User: How can a minibinder grip a surface where oily side chains lie among charged groups and glycine-containing loops? The target is a MoaD/ThiS family protein from Actinomycetes.

Target sequence: MSKTVLMRYFAGIADTAGISQETVELSPDATVADLANTLSALHGEQFRLNLAVCALISSGRRLQDDDPLLDGAEIDALPPFAGG

Starting binder: HFDRLAAELNSEEARTLFRYVEDTLRKALGDPEEFRERAEQVINVMGMFIPPGDAEEFAREALGVAAREGPEEAAYRIMQLTHRYLMRLLRRLQ

Predicted structure:
């Protein structure tokens, strides 16, 4: 049984992805790191580098790599703010 | 449409957060219970980027507006609050 998440991309990461949002299917035990790897495989190296510096936010909480993903989660990729 | 307010934010990152708040609230205008949840989401995200004291003030004001107003008026007021606190943040960074 797979799970799905909705990715929403903001600013430059949306440009690199070529879309502003997408639904992604993952294995039922996927973590945030597994999601990042899946998205990088779909979109390529420039996207991977851009995503690596984004904050990943779901339900008002910043996600960590080892966090599990909830089926149906909405995940927002926001560019780094500390540099600006 | 909040294009003028967004333009006043002279940081790409601040404009992105402003648009994030706008998009998040806009999706919930048709459902008061969902709007309350999205307002709480916005409050939490803003608290990640503005100073803790400002985050507490923003949360208090935004929750008050969400409790008193219908979704459309509350969204309008929360967008004004968001702009105010982002402008305050940007001035502090200078």
């Amino acid at each position: 049984m797979s799970k799905t998440v909705l990715m929403r991309y903001f600013a430059g990461i949306a440009d690199t992805a070529g879309i502003s949002q997408e639904t992604v299917e993952l294995s039922p035990d996927a973590t945030v790191a597994d999601l990042a790897n899946t998205l990088s495989a779909l979109h390529g190296e420039q996207f991977r580098l851009n995503l690596a510096v984004c904050a990943l936010i779901s339900s008002g909480r910043r996600l960590q790599d080892d966090d599990p993903l909830l089926d149906g989660a909405e995940i927002d990729a926001l560019p780094p703010f500390a540099g600006g | 449409h909040f294009d003028r307010l967004a333009a006043e934010l002279n940081s790409e990152e601040a404009r992105t957060l402003f648009r994030y708040v706008e998009d998040t609230l806009r999706k919930a205008l048709g459902d008061p219970e969902e709007f309350r949840e999205r307002a709480e989401q916005v409050i939490n995200v803003m608290g990640m980027f503005i100073p803790p004291g400002d985050a507490e003030e923003f949360a208090r004001e935004a929750l008050g507006v969400a409790a008193r107003e219908g979704p459309e008026e509350a969204a309008y007021r929360i967008m004004q609050l968001t702009h105010r606190y982002l402008m305050r943040l940007l001035r502090r960074l200078q």

Expert: It has to cover nonpolar surface without stranding polar groups away from water. Here the target offers F10, I57, L78 and F81 near charged D76, R61 and R62. All complexes discussed are models, so every binding outcome is a prediction, not a measurement.

User: The opening round makes binder replacements E12Y, K27R and L93D. E12 and L93 graze target A11 and G84, respectively, while K27 sits near like-charged R8. Is this a predicted upgrade?

Expert: No, more of a sidegrade, so the starting design remains the current lead. Y12 rests on target A11 and hydrogen-bonds to the G12 backbone, while D93 brushes G83. R27 meets target R8 and hydrogen-bonds to Q21, but the charge repulsion persists, perhaps offsetting those gains.

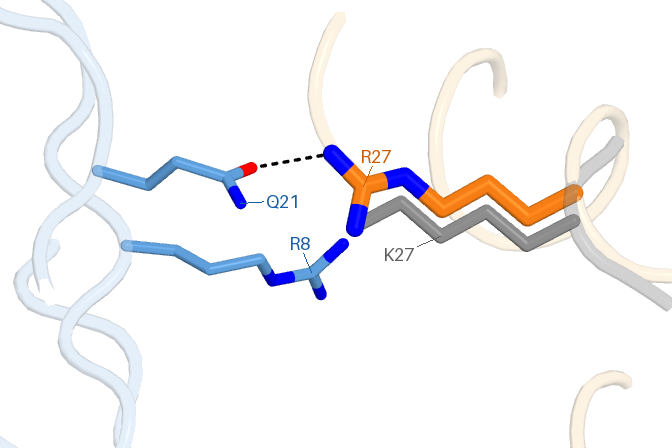
K27R beside target R8 and Q21, with the old side chain gray, the new one orange and target residues blue. Here and below, any dashes link polar atoms that lie close in one sampled model; the discussion ignores those that don't recur across predictions.

User: Suppose Y20R, N44W and F49V were present. Y20 lies against target F10, D76 and L78 and hydrogen-bonds to D76; N44 touches G60, and F49 touches F81. Would predicted binding be poorer?

Expert: Yes, poorer, with no reliable docking arrangement. Losing two aromatic rings probably uncovers nonpolar surface, though the bulky tryptophan could also contribute.

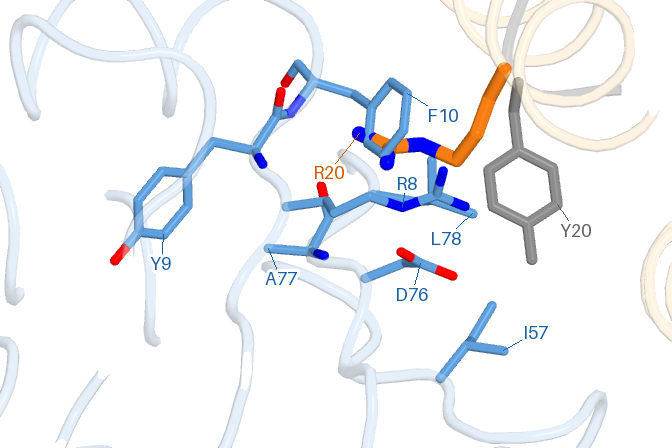
Y20R overlaid on the earlier pose, near target F10, D76 and L78.

User: A62, in helix 4, has no lasting target contact. Is predicted binding preserved, improved or reduced following A62V?

Expert: Improved, making this the current lead. V62 also stays off the target, but binder Q41 now meets target S59 and G60, and V45 reaches G60. The larger side chain may adjust how helix 3 sits.

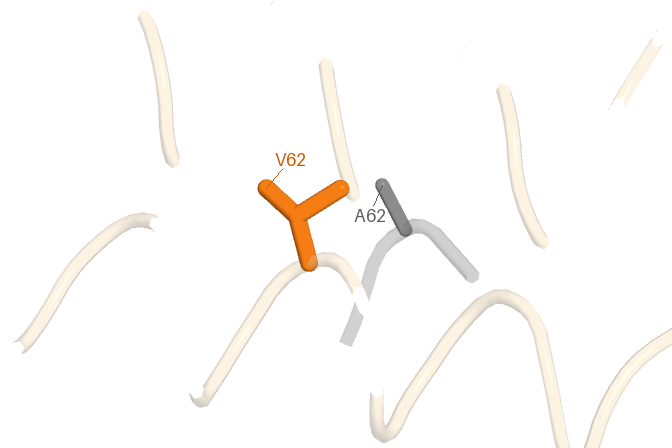
A62V, with no target residue close enough to draw.

User: Are R4E, T24L and Y85H a predicted upgrade? None of these positions steadily touches the target in the current lead, although T24 hydrogen-bonds to target R8 in the starting model.

Expert: Yes, a large upgrade, and all three carry forward. The new residues make no steady contact either, but binder L86 gains one with target F81. Helix 5 may settle differently, though no single replacement can be credited.

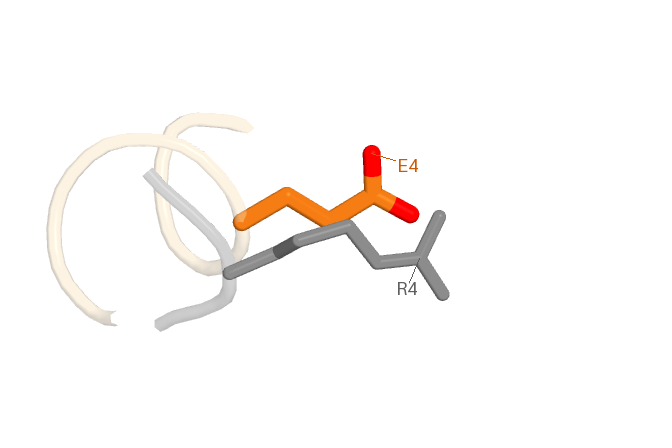
R4E, with no target residue within drawing range.

User: Binder E13, L86 and L93 all lean on target F81. With E13M, L86N and L93G, would modelled binding be poorer?

Expert: Yes, far poorer, and the complex is uncertain. Trading leucines for polar asparagine and side-chain-free glycine plausibly dismantles the ring's nonpolar surroundings.

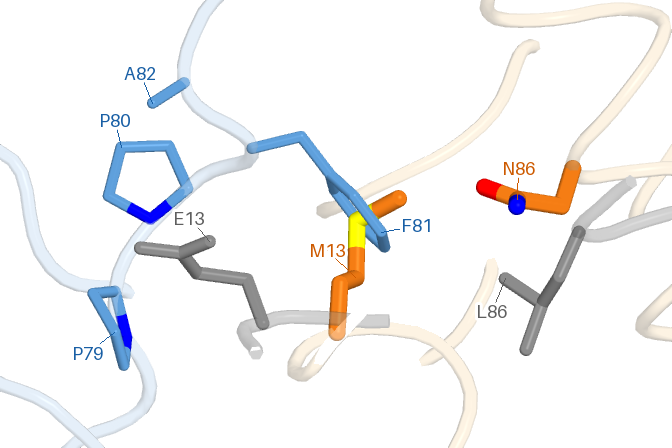
E13M and L86N superimposed on the earlier pose, near target P79 through A82.

User: G64, in helix 4, has no steady target contact. Does G64A preserve, improve or reduce predicted binding?

Expert: It preserves it, and the current lead stands. A64 stays clear of the target. Binder L93 loses touch with target F81, suggesting that contact is dispensable.

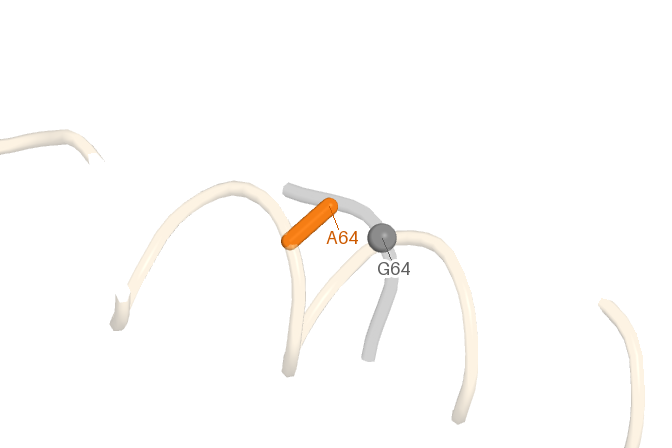
G64A, with no target residue near enough to show.

User: Next come L17Y, Y20M and Q41S. L17 touches target F81, Y20 holds F10, D76 and L78, and Q41 meets S59 and G60. A predicted upgrade?

Expert: No, a large downgrade, without a dependable pose. Methionine cannot reproduce tyrosine's hydrogen bond to target D76, but crowding by Y17 or the shorter reach of S41 could also matter.

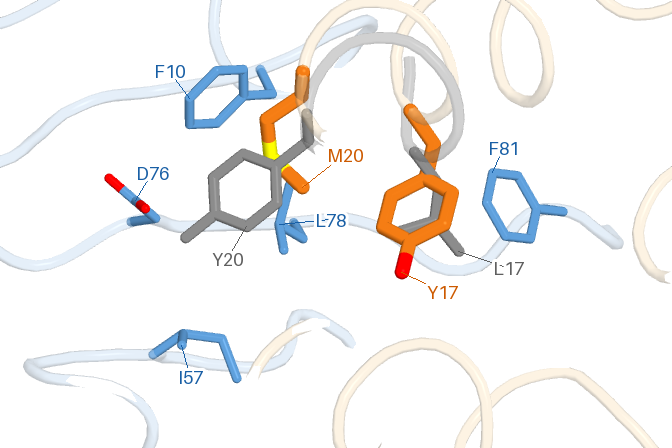
Y20M and L17Y near target F10, D76, L78 and F81.

User: Suppose the binder carried A14H, V45N and L90F. A14 and L90 contact target F81, and V45 rests on I57 and G60. Would predicted binding suffer?

Expert: Yes, severely, with no trustworthy placement. Two added rings may crowd target F81, while asparagine brings a polar amide to oily I57.

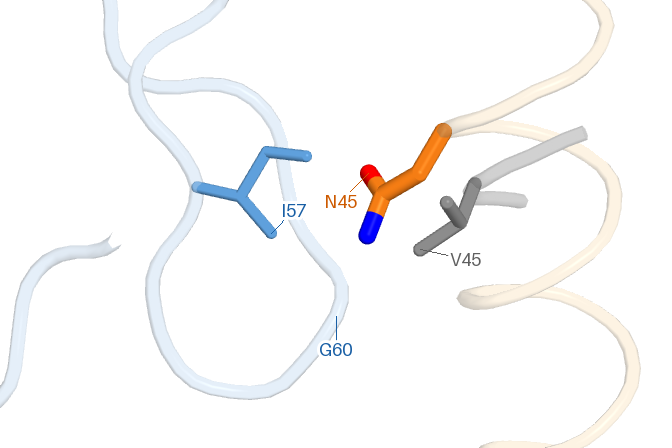
V45N laid over the earlier pose, beside target I57 and G60.

User: P71, in helix 5, makes no stable target contact. Is computed binding preserved, improved or reduced by P71A?

Expert: Preserved, so the current lead stays. A71 makes no steady contact, and binder L93 again slips off target F81 at no evident cost.

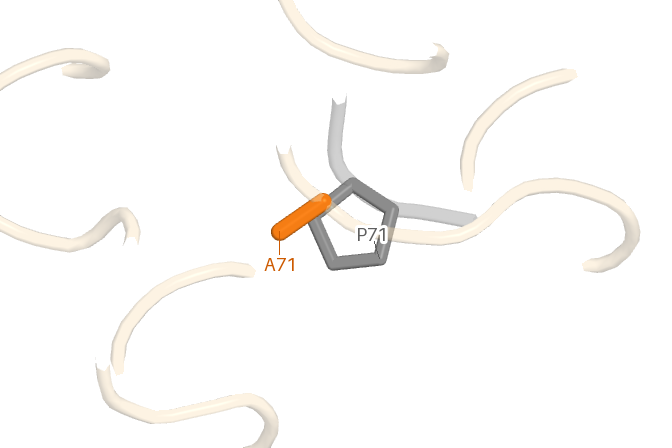
P71A, with no target residue close enough to appear.

User: Are E8R, M48F and H83F a predicted upgrade? Only M48 steadily touches the target, at I57, R61 and R62.

Expert: No, a downgrade. F48 keeps the same partners, R8 and F83 of the binder stay off the target, and L93 leaves target F81. A rigid ring may fit less well than flexible methionine, but the contacts don't settle the cause.

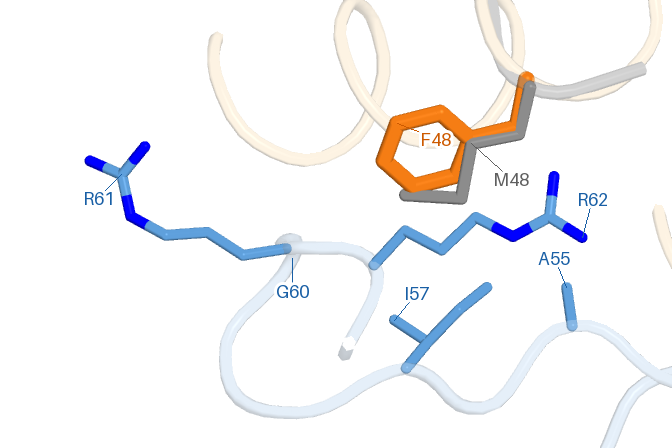
M48F beside target I57, R61 and R62.

User: Consider E13D, V45A and F49V. E13 touches target F81, V45 touches I57 and G60, and F49 spans L78 and F81. Would this be a poorer binder in the models?

Expert: Yes, much poorer, with its position unresolved. Every replacement shortens a contacting side chain, probably leaving gaps across the interface.

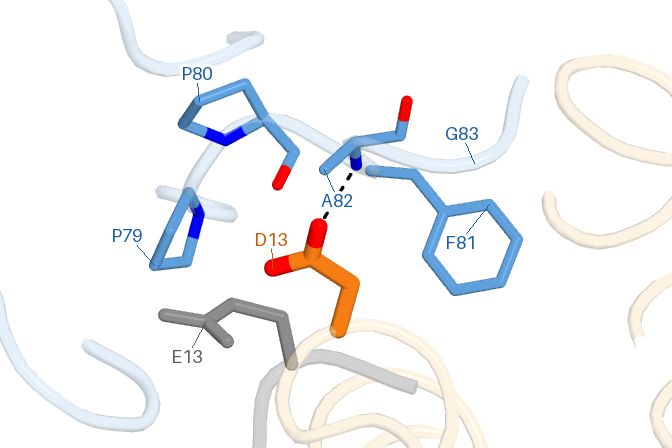
E13D near target P79 through G83.

User: N44 skims target G60, V45 covers I57 and G60, and L89 meets F81. Do N44E, V45N and L89Y preserve, improve or reduce predicted binding?

Expert: They reduce it sharply. E44 forms a salt bridge with target R61 and a hydrogen bond to the R62 backbone. Y89 keeps target F81, binder F49 gains target A55, and L93 loses F81. N45, however, only grazes I57 and G60, so the polar gains may not repay the lost nonpolar packing.

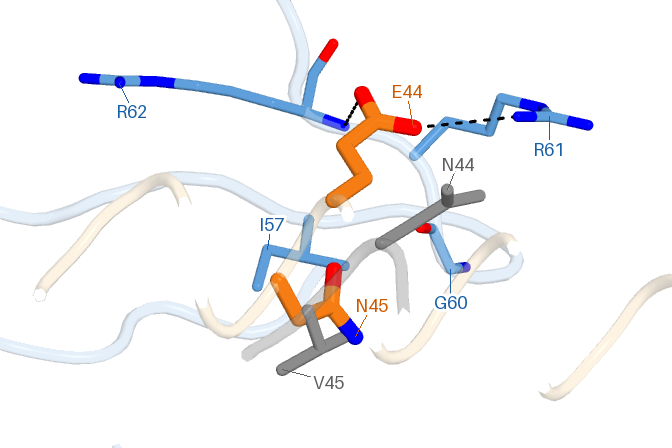
N44E and V45N near target I57, G60, R61 and R62.

User: What about T16R, L89R and L93Q? T16 sits against target F10 and A11, and both leucines against F81. Is an upgrade expected?

Expert: No, a steep downgrade, and no convincing pose emerges. Long, charged arginines probably fit badly against these nonpolar partners.

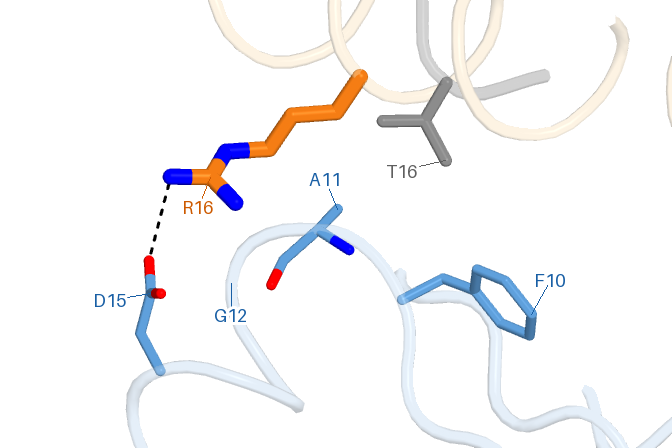
T16R near target F10, A11, G12 and D15.

User: Suppose V45I, A75Y and Y76E were present. V45 contacts target I57 and G60; the other two have no steady contact. Would predicted binding be poorer?

Expert: No, better, and this becomes the current lead. I45 keeps the same partners, while binder Y75 and E76 stay off the target. Isoleucine's extra carbon may fill the space better, consistent with the setbacks involving alanine and asparagine there, but its effect is not isolated.

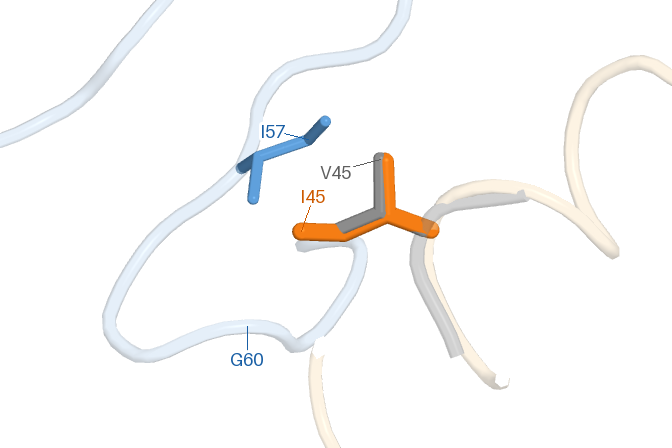
V45I beside target I57 and G60.

User: E12 touches target A11 near like-charged D15, E13 touches F81, and M48 lies on I57, R61 and R62. Is predicted binding preserved, improved or reduced following E12R, E13R and M48K?

Expert: Greatly reduced, with no reliable complex. R12 could in principle pair with target D15, but K48 would put a positive charge beside two target arginines, and R13 may disturb the packing around F81.

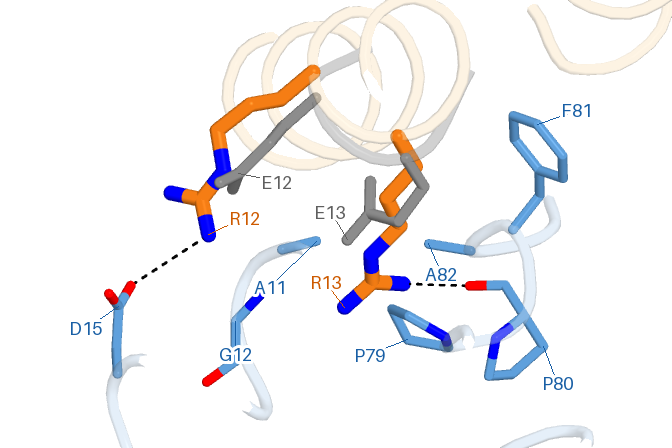
E13R and E12R near target A11, D15 and F81.

User: Is Y20W a predicted upgrade? Y20 still contacts target F10, D76 and L78, with its hydrogen bond to D76.

Expert: No, a large downgrade from this replacement alone, and the docking becomes uncertain. Tryptophan is bulkier and lacks the hydroxyl. Together with the arginine and methionine rounds, this suggests the site needs both tyrosine's shape and its hydrogen bond.

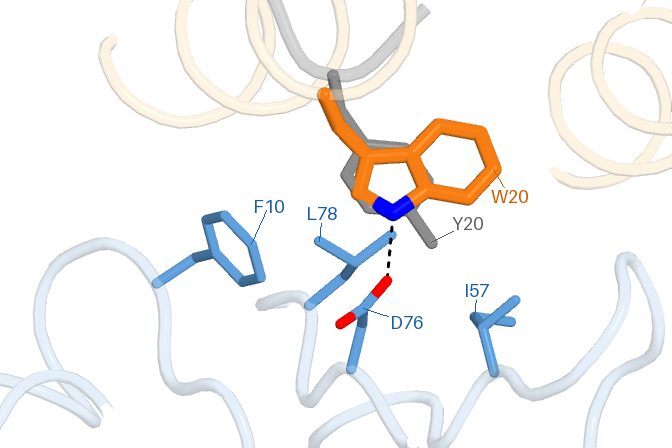
Y20W near target F10, I57, D76 and L78.

User: Which design comes out best, and what does this target want?

Expert: The best carries R4E, T24L, V45I, A62V, A75Y, Y76E and Y85H. It is predicted to bind far better than the start, with a confidently modelled interface.

Final binder: HFDELAAELNSEEARTLFRYVEDLLRKALGDPEEFRERAEQVINIMGMFIPPGDAEEFAREVLGVAAREGPEEAYERIMQLTHRHLMRLLRRLQ

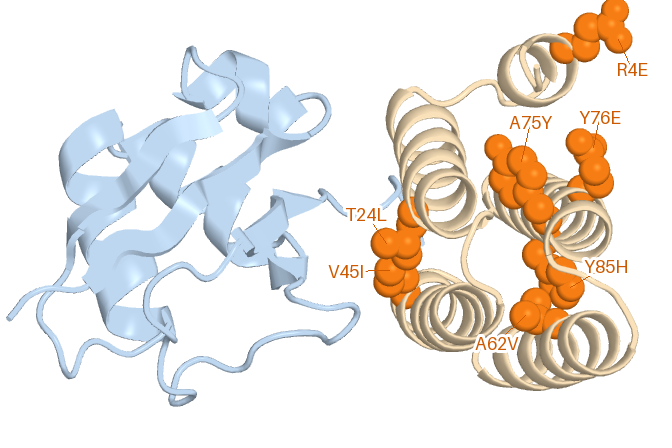
The final complex, with the target pale blue, the binder pale orange and side chains that differ from the start as orange spheres.

The predictions favor tyrosine at binder position 20, against target F10 and L78 and hydrogen-bonded to D76, with compact T16 beside F10 and A11. They favor enclosing target F81 with the binder's nonpolar A14, L17, F49, L86 and L89, plus E13. Along target I57 and the S59 to R62 loop, they favor branched, nonpolar I45, flexible, uncharged M48 and polar Q41. Positions off the interface also merit attention, as A62V shows.

They disfavor tryptophan at position 20 and, less certainly because those replacements come in groups, shrinking interface side chains, making position 45 polar, crowding target F81 or adding positive charge at nonpolar contacts.